# Minibinder mutations against NifQ

The target was the nitrogen fixation protein NifQ.

Target sequence: MPNVHHIGVLTVAVPTVDAARQTGIAVDHCDDCQTLYFSRPCQMGLKLFDDYVLFRFFSRALEEIEMGIATATEATGLSLRELRDTTRSFPARLIRAFALQEASDCVPDAEEQLLRDMLLAHVRPGDPEGVRFAKIIARRSMREDHLWRDLGLHDKAELRRLLFAHFPALAAGNTSNMRWKKYFYRKICEAEGFFLCSAPSCKECGDFNECFLPEESGSLSGAAEFVGREILKT

Starting binder: MDLSLEELLELARSGEVGSREEYKEFIRSIEELLASGDVDEEDREQLRALLYFFIRMVLVYRAFKPTRSQLREEISEGRRLIDIER

The two are predicted to dock like this:
Amino acid sequence: MPNVHHIGVLTVAVPTVDAARQTGIAVDHCDDCQTLYFSRPCQMGLKLFDDYVLFRFFSRALEEIEMGIATATEATGLSLRELRDTTRSFPARLIRAFALQEASDCVPDAEEQLLRDMLLAHVRPGDPEGVRFAKIIARRSMREDHLWRDLGLHDKAELRRLLFAHFPALAAGNTSNMRWKKYFYRKICEAEGFFLCSAPSCKECGDFNECFLPEESGSLSGAAEFVGREILKT
Amino acid sequence: MDLSLEELLELARSGEVGSREEYKEFIRSIEELLASGDVDEEDREQLRALLYFFIRMVLVYRAFKPTRSQLREEISEGRRLIDIER
């Protein structure tokens, strides 16, 4: 069941069982795979799952573009070049909906850039899909809603799968099952040596149990490299 | 809000707790000043230090559910680390 908002924007069609069979994909149902896109997203190969996630995410981005809330680069966190490359195989009508001629490359602000760089540092080696998702995730994390919802995903389990697929070491470190955005910011804060994350002061933070994650002591110099580059389009 | 370097310094030195939204606005002002090219190197260094200070406060809000007392402690530590206590 697609979560289509009734706001008059583009309704992105979910691939049917018949379309999936024409591509040679086995389609069936399981408790975790009762999605409207593929019968077994939990058992999909990584390539198919990545395409499913991109499809869900681009549906969310196209809604914002249609409403005039954001341009394609603002909604996605991808450059015009990256968008052209990623959408190359889409039907022409869908490519036109991105309105790329009305978009300009934008530079992430300082907060987004820190998150973006942290995610990029954890992408699995040789994983260009993971590089793209790092940029998408960083951009969508700047919003206030749950990350999985802002990515257009069905639930938190799909986000978990995406993160383990492309950022396995980072994802494995979330042993407390924190909300993913909070966990990302905790990792950044630990690298920066914040007062709340030092051993004595962590007892006073509202989420004390989440402050004890291991640290990379050399990250402060990296923080200086991160800061001072980017301006966020709001 | 278009804040000057001096106004931004005063805000950081005051020790008063701002909201996450206010800190994001201060960051935007600093980034605009740095991008303008009208600032000499000494002022640029000060703006970068302020940028780091305000970014730390946004990260605290995003990473934790801080109490007001904890926010004051992070402000005090941030000012000491980047030498803006004066």

All structures and outcomes here were predicted by computer, and none was measured.

## Helix 3 and the following loop

Trial 1 introduced Arg62Glu, and predicted binding was reduced. On binder helix 3, Arg62 had formed a salt bridge with target Glu111, hydrogen bonded to the Ser141 backbone and Tyr185, and rested against that tyrosine. The variant had no reliable pose, plausibly because glutamate was shorter and would repel Glu111.

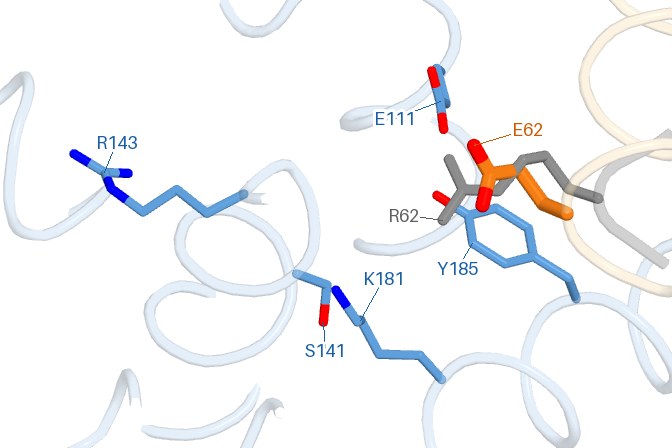
Arg62Glu near target Glu111, Ser141 and Tyr185, with the old side chain gray, the new one orange and target residues blue. The close-ups each come from a single predicted structure, whose polar contacts are dashed; the discussion ignores those that don't recur across predictions.

With Ala63Glu in trial 2, computed binding fell steeply. Ala63 had nestled against target Tyr185 and Arg186, its backbone hydrogen bonding to the latter. No dependable complex emerged, suggesting too little room for glutamate despite the nearby positive charge.

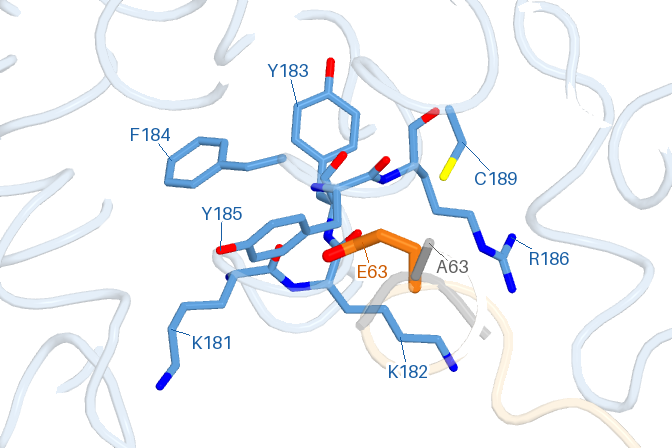
Ala63Glu beside target Tyr185 and Arg186.

Trial 3, Ile55Val, left predicted binding essentially unchanged. Ile55 had leaned on target Ala110, whereas the smaller valine only grazed Ala110 and Leu114. Binder Leu51 reached Ala110 in a shifted pose, perhaps compensating. The starting design remained the current lead.

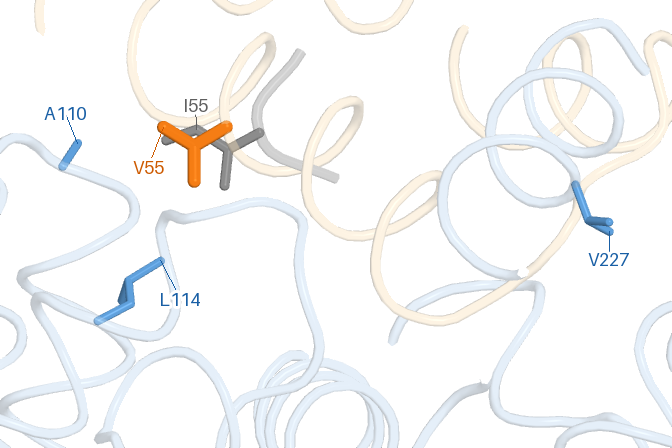
Ile55Val near target Ala110 and Leu114.

Trial 4 paired Phe64Ala with Glu77Phe and underperformed in silico. In the loop after helix 3, Phe64 had covered target Arg186, Cys189, Leu196, Cys197 and Cys205, while Glu77 on helix 4 had no stable partner. The variant could not be placed reliably. Losing the ring was a likely cause, though neither mutation was tested alone.

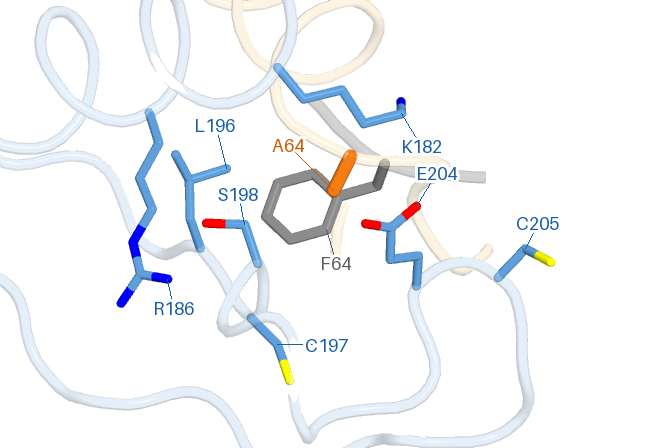
Phe64Ala near target Arg186, Leu196 and Cys197.

Tyr52Phe and Ala63Pro, combined in trial 5, greatly reduced predicted binding. Phenylalanine lacked the hydroxyl for Tyr52's hydrogen bond to target Glu192, and proline could have distorted the helix where Ala63 met target Arg186. The pose was uncertain, and the two effects could not be separated.

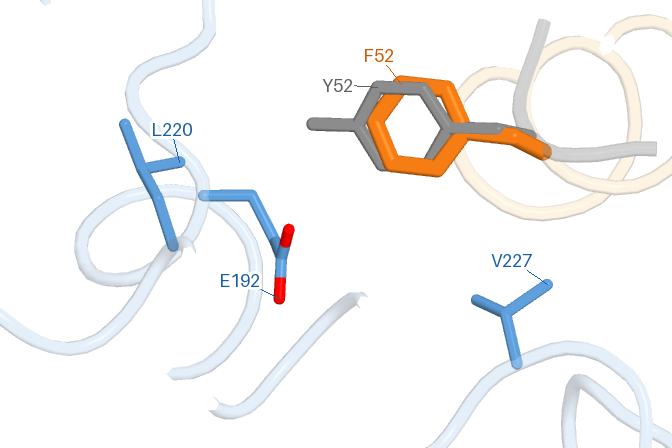
Tyr52Phe near target Glu192.

In trial 6, Ile55Leu raised computed binding and became the current lead. Where isoleucine had touched only target Ala110, leucine also reached Glu111 and Leu114, probably because branching farther from the backbone suited this patch. The binder shifted, adding a salt bridge from its Lys24 to target Glu111 and bringing its Glu31 against target Asp109.

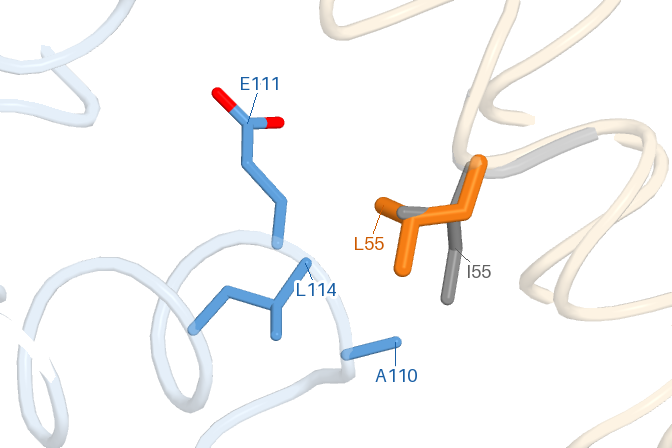
Ile55Leu beside target Ala110, Glu111 and Leu114.

Trial 7 tested Arg62Val, which underperformed the current lead by a wide margin in silico. No credible pose was found. A short, nonpolar valine could supply neither arginine's salt bridge to target Glu111 nor its side-chain hydrogen bonds, which likely explained the drop.

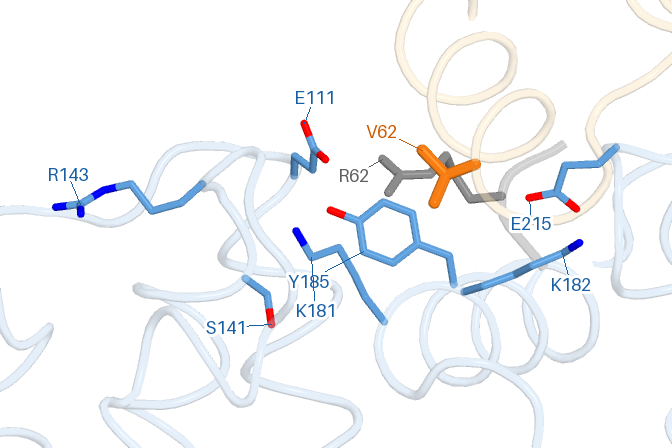
Arg62Val near target Glu111, Ser141 and Tyr185.

Tyr52Arg, in trial 8, improved predicted binding and was carried forward. The hydrogen bond to target Glu192 gave way to packing against target Leu232. As the pose moved, binder Phe64 gained contact with target Phe194, while binder Leu59 lost it and binder Glu74 loosened its hold on target Phe195 and Leu196. These exchanges did not clearly explain the gain.

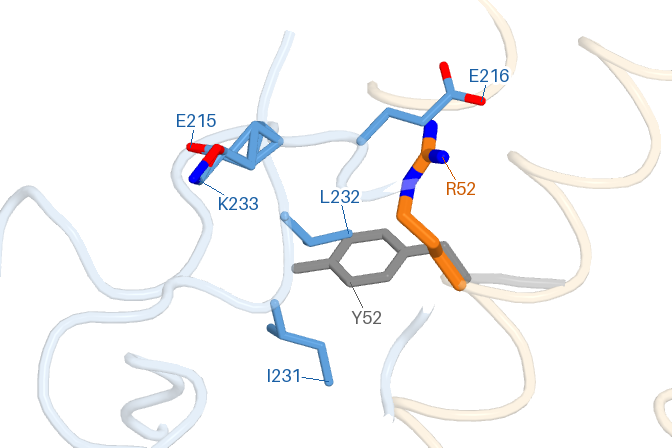
Tyr52Arg near target Glu215, Glu216 and Leu232.

## The middle of helix 3

Computed binding went down with Leu59Ala in trial 9. Leu59 had sat against target Leu114, Tyr185 and Cys189, but alanine touched only Phe194, and binder Leu55 slipped off target Leu114. A methyl group seemed too small to fill this hydrophobic site.

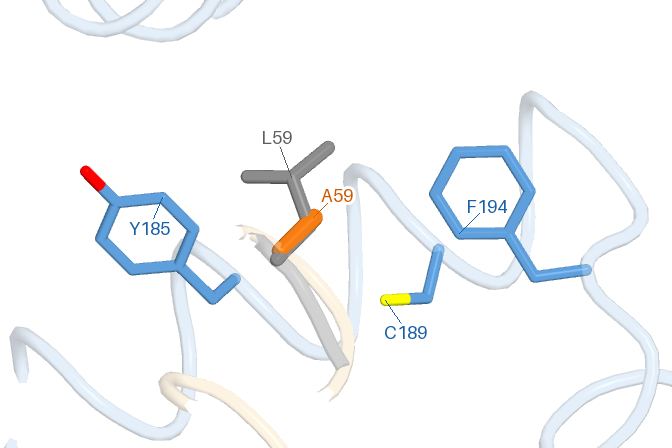
Leu59Ala near target Tyr185, Cys189 and Phe194.

Leu59Trp followed in trial 10 and sharply reduced predicted binding. Tryptophan spread across target Glu111, Leu114, Tyr185, Ile188 and Phe194, but the binder moved, breaking its Arg62 hydrogen bond to target Ser141 and its Lys24 salt bridge to target Asp109. Despite its broader contact, the ring may have been too bulky.

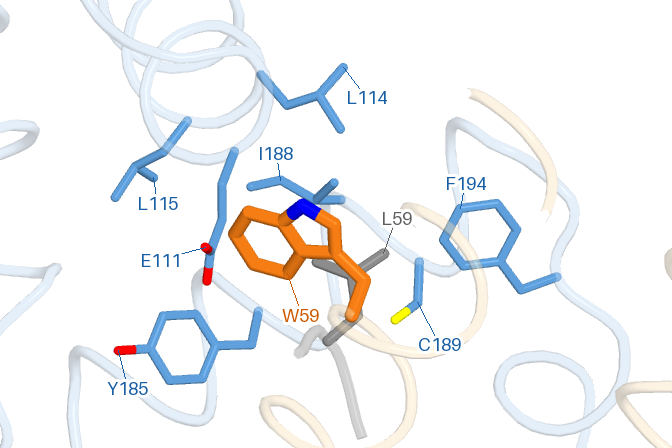
Leu59Trp among target Leu114, Tyr185, Ile188 and Phe194.

## Helices 4 and 2, and their neighbors

Leu81Met in trial 11 made no appreciable difference to computed binding and was not kept. Leu81 on helix 4 had touched target Leu232, while methionine found no lasting partner. That contact apparently mattered little.

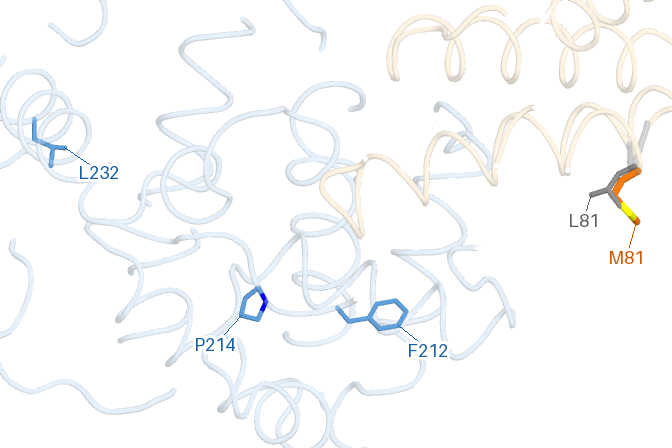
Leu81Met near target Leu232.

Trial 12 combined Glu31Ile and Leu55Phe, and the pair heavily underperformed in silico. Glu31 on helix 2 had lain against target Asp109 and hydrogen bonded to the Ala110 backbone, beside the patch held by binder Leu55. The variant had no trustworthy pose. The missing hydrogen bond, crowding by phenylalanine, or both could have been responsible.

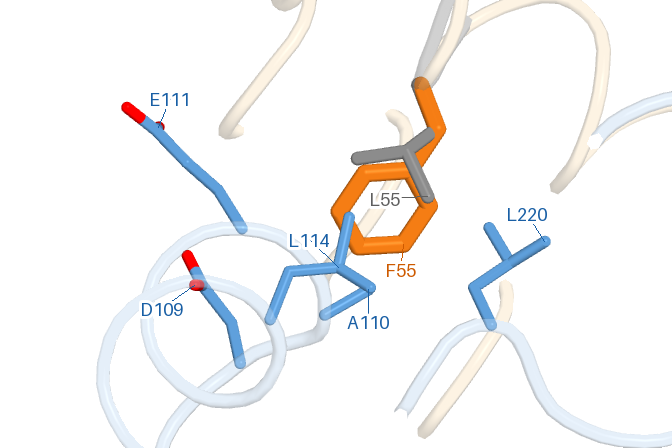
Leu55Phe near target Ala110, Glu111 and Leu114.

Predicted binding was reduced by Arg20Lys in trial 13. From helix 2, Arg20 had bridged target Glu111 and Glu144 and hydrogen bonded to the Met142 backbone. Lysine retained only the Glu144 bridge, and binder Lys24 lost its bridges to target Asp109 and Glu111. Charge alone seemed insufficient, since arginine's forked guanidinium could engage several partners at once.

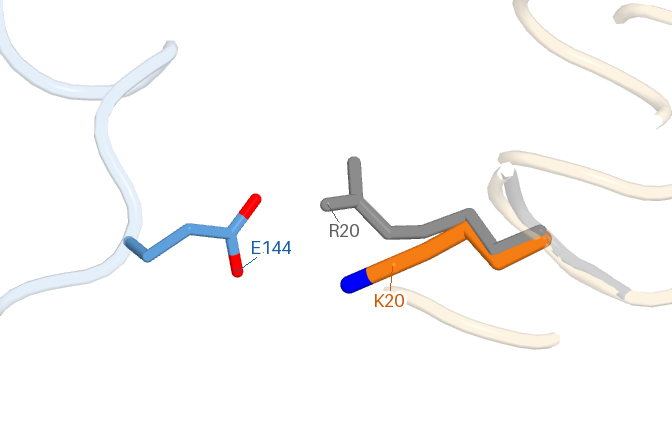
Arg20Lys near target Glu144.

## Helix 3 at the Glu111 and Tyr185 surface

Trial 14 made Leu59Arg, and computed binding dropped far below that of the current lead. The model could not settle on a pose. Burying a charge where leucine had met target Leu114, Tyr185 and Cys189 was probably costly.

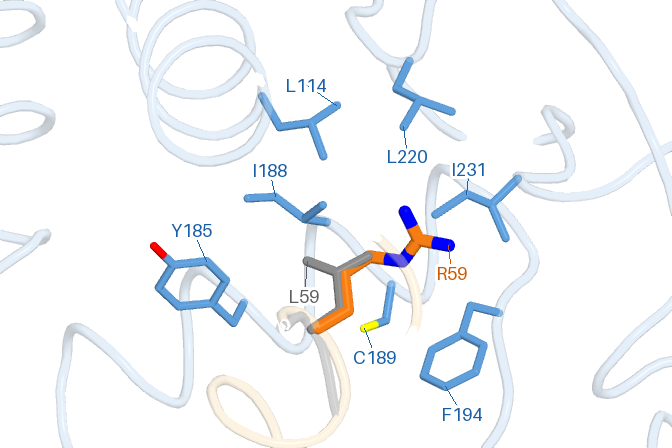
Leu59Arg among target Leu114, Tyr185 and Cys189.

Arg62His underperformed in silico in trial 15. Histidine still lay against target Tyr185 but lost the links to Glu111 and Ser141, presumably being too short and mostly uncharged. A new salt bridge from binder Arg52 to target Glu192 did not make up the difference.

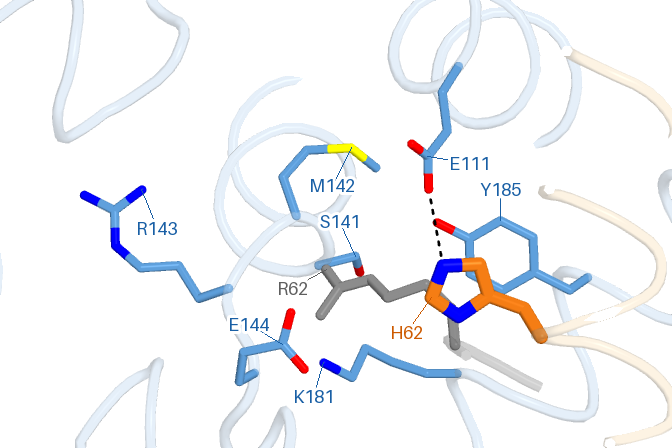
Arg62His near target Glu111, Ser141 and Tyr185.

Trial 16 brought Val58Tyr and Leu59Ile together, outperformed the current lead in silico, and replaced it. Tyrosine packed against target Glu111, as valine had. Isoleucine kept target Leu114, Tyr185 and Cys189 and added Ile188 and Phe194, although the shifted pose cost binder Arg62 its bond to target Ser141. A fuller hydrophobic fit may have helped, but neither mutation could be credited alone.

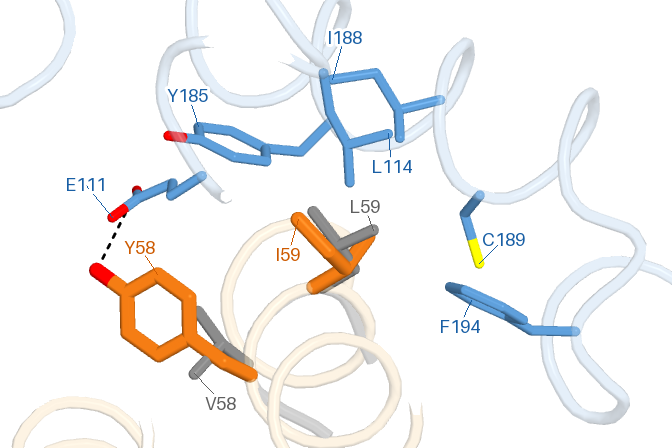
Val58Tyr and Leu59Ile near target Glu111, Leu114, Tyr185 and Phe194.

With Tyr58Trp and Phe64Leu in trial 17, predicted binding held about level, so the current lead stayed. Tryptophan remained against target Glu111 and added a hydrogen bond to it, while leucine preserved phenylalanine's contacts with target Arg186, Leu196 and Cys197. Both appeared to be workable substitutes, though opposing effects could have cancelled.

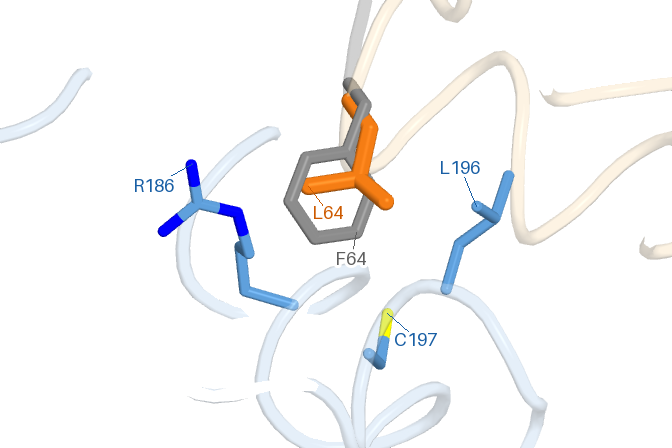
Phe64Leu beside target Arg186, Leu196 and Cys197.

In trial 18, Arg62Phe sent computed binding down sharply. The ring rested on target Lys181 and Tyr185 but gave up the Glu111 salt bridge and the Tyr185 hydrogen bond, and binder Ile59 drew away from target Leu114 and Cys189. Packing apparently could not replace arginine's polar interactions.

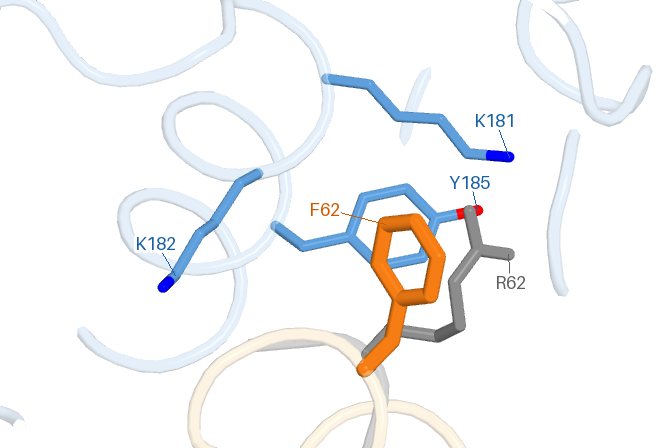
Arg62Phe beside target Lys181 and Tyr185.

## What the predictions favored at NifQ

The best design came from trial 16 and carried Tyr52Arg, Ile55Leu, Val58Tyr and Leu59Ile. Its modelled interface was confident, and it far outperformed the starting binder in silico.

Final binder: MDLSLEELLELARSGEVGSREEYKEFIRSIEELLASGDVDEEDREQLRALLRFFLRMYIVYRAFKPTRSQLREEISEGRRLIDIER

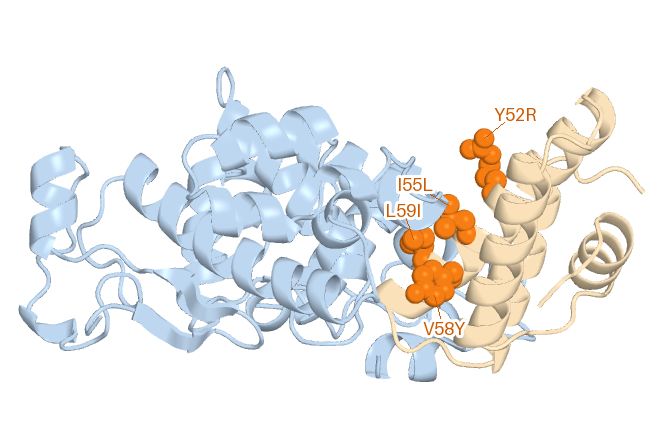
The final complex, with the target pale blue, the binder pale orange and side chains that differ from the start as orange spheres.

The predictions favored an interface built around binder helix 3. Position 62 called for arginine, long and positive enough to pair with target Glu111 while lying along Tyr185. Position 59 suited a medium aliphatic side chain, leucine or isoleucine, against target Leu114, Tyr185 and Cys189. Leucine did best at 55, over target Ala110 and Leu114, and alanine fitted at 63, beside target Tyr185 and Arg186.

Around this core, the models preferred arginine to tyrosine at binder position 52. They also preferred arginine to lysine at 20, near the target's acidic residues, although Arg20 was not among the final contacts. Paired mutations suggested that position 58 accepted an aromatic ring against target Glu111, and that 64 suited a sizeable hydrophobic residue over target Leu196 and Cys197. Binder helix 4 extended the interface across target Phe194, Phe195 and Leu196.

The predictions argued against replacing binder Arg62, putting glutamate at 63, or making 59 tiny, bulky or charged. Proline at 63, alanine at 64, isoleucine at 31 and phenylalanine at 55 also warranted caution, though each appeared only in a pair of mutations that lowered computed binding.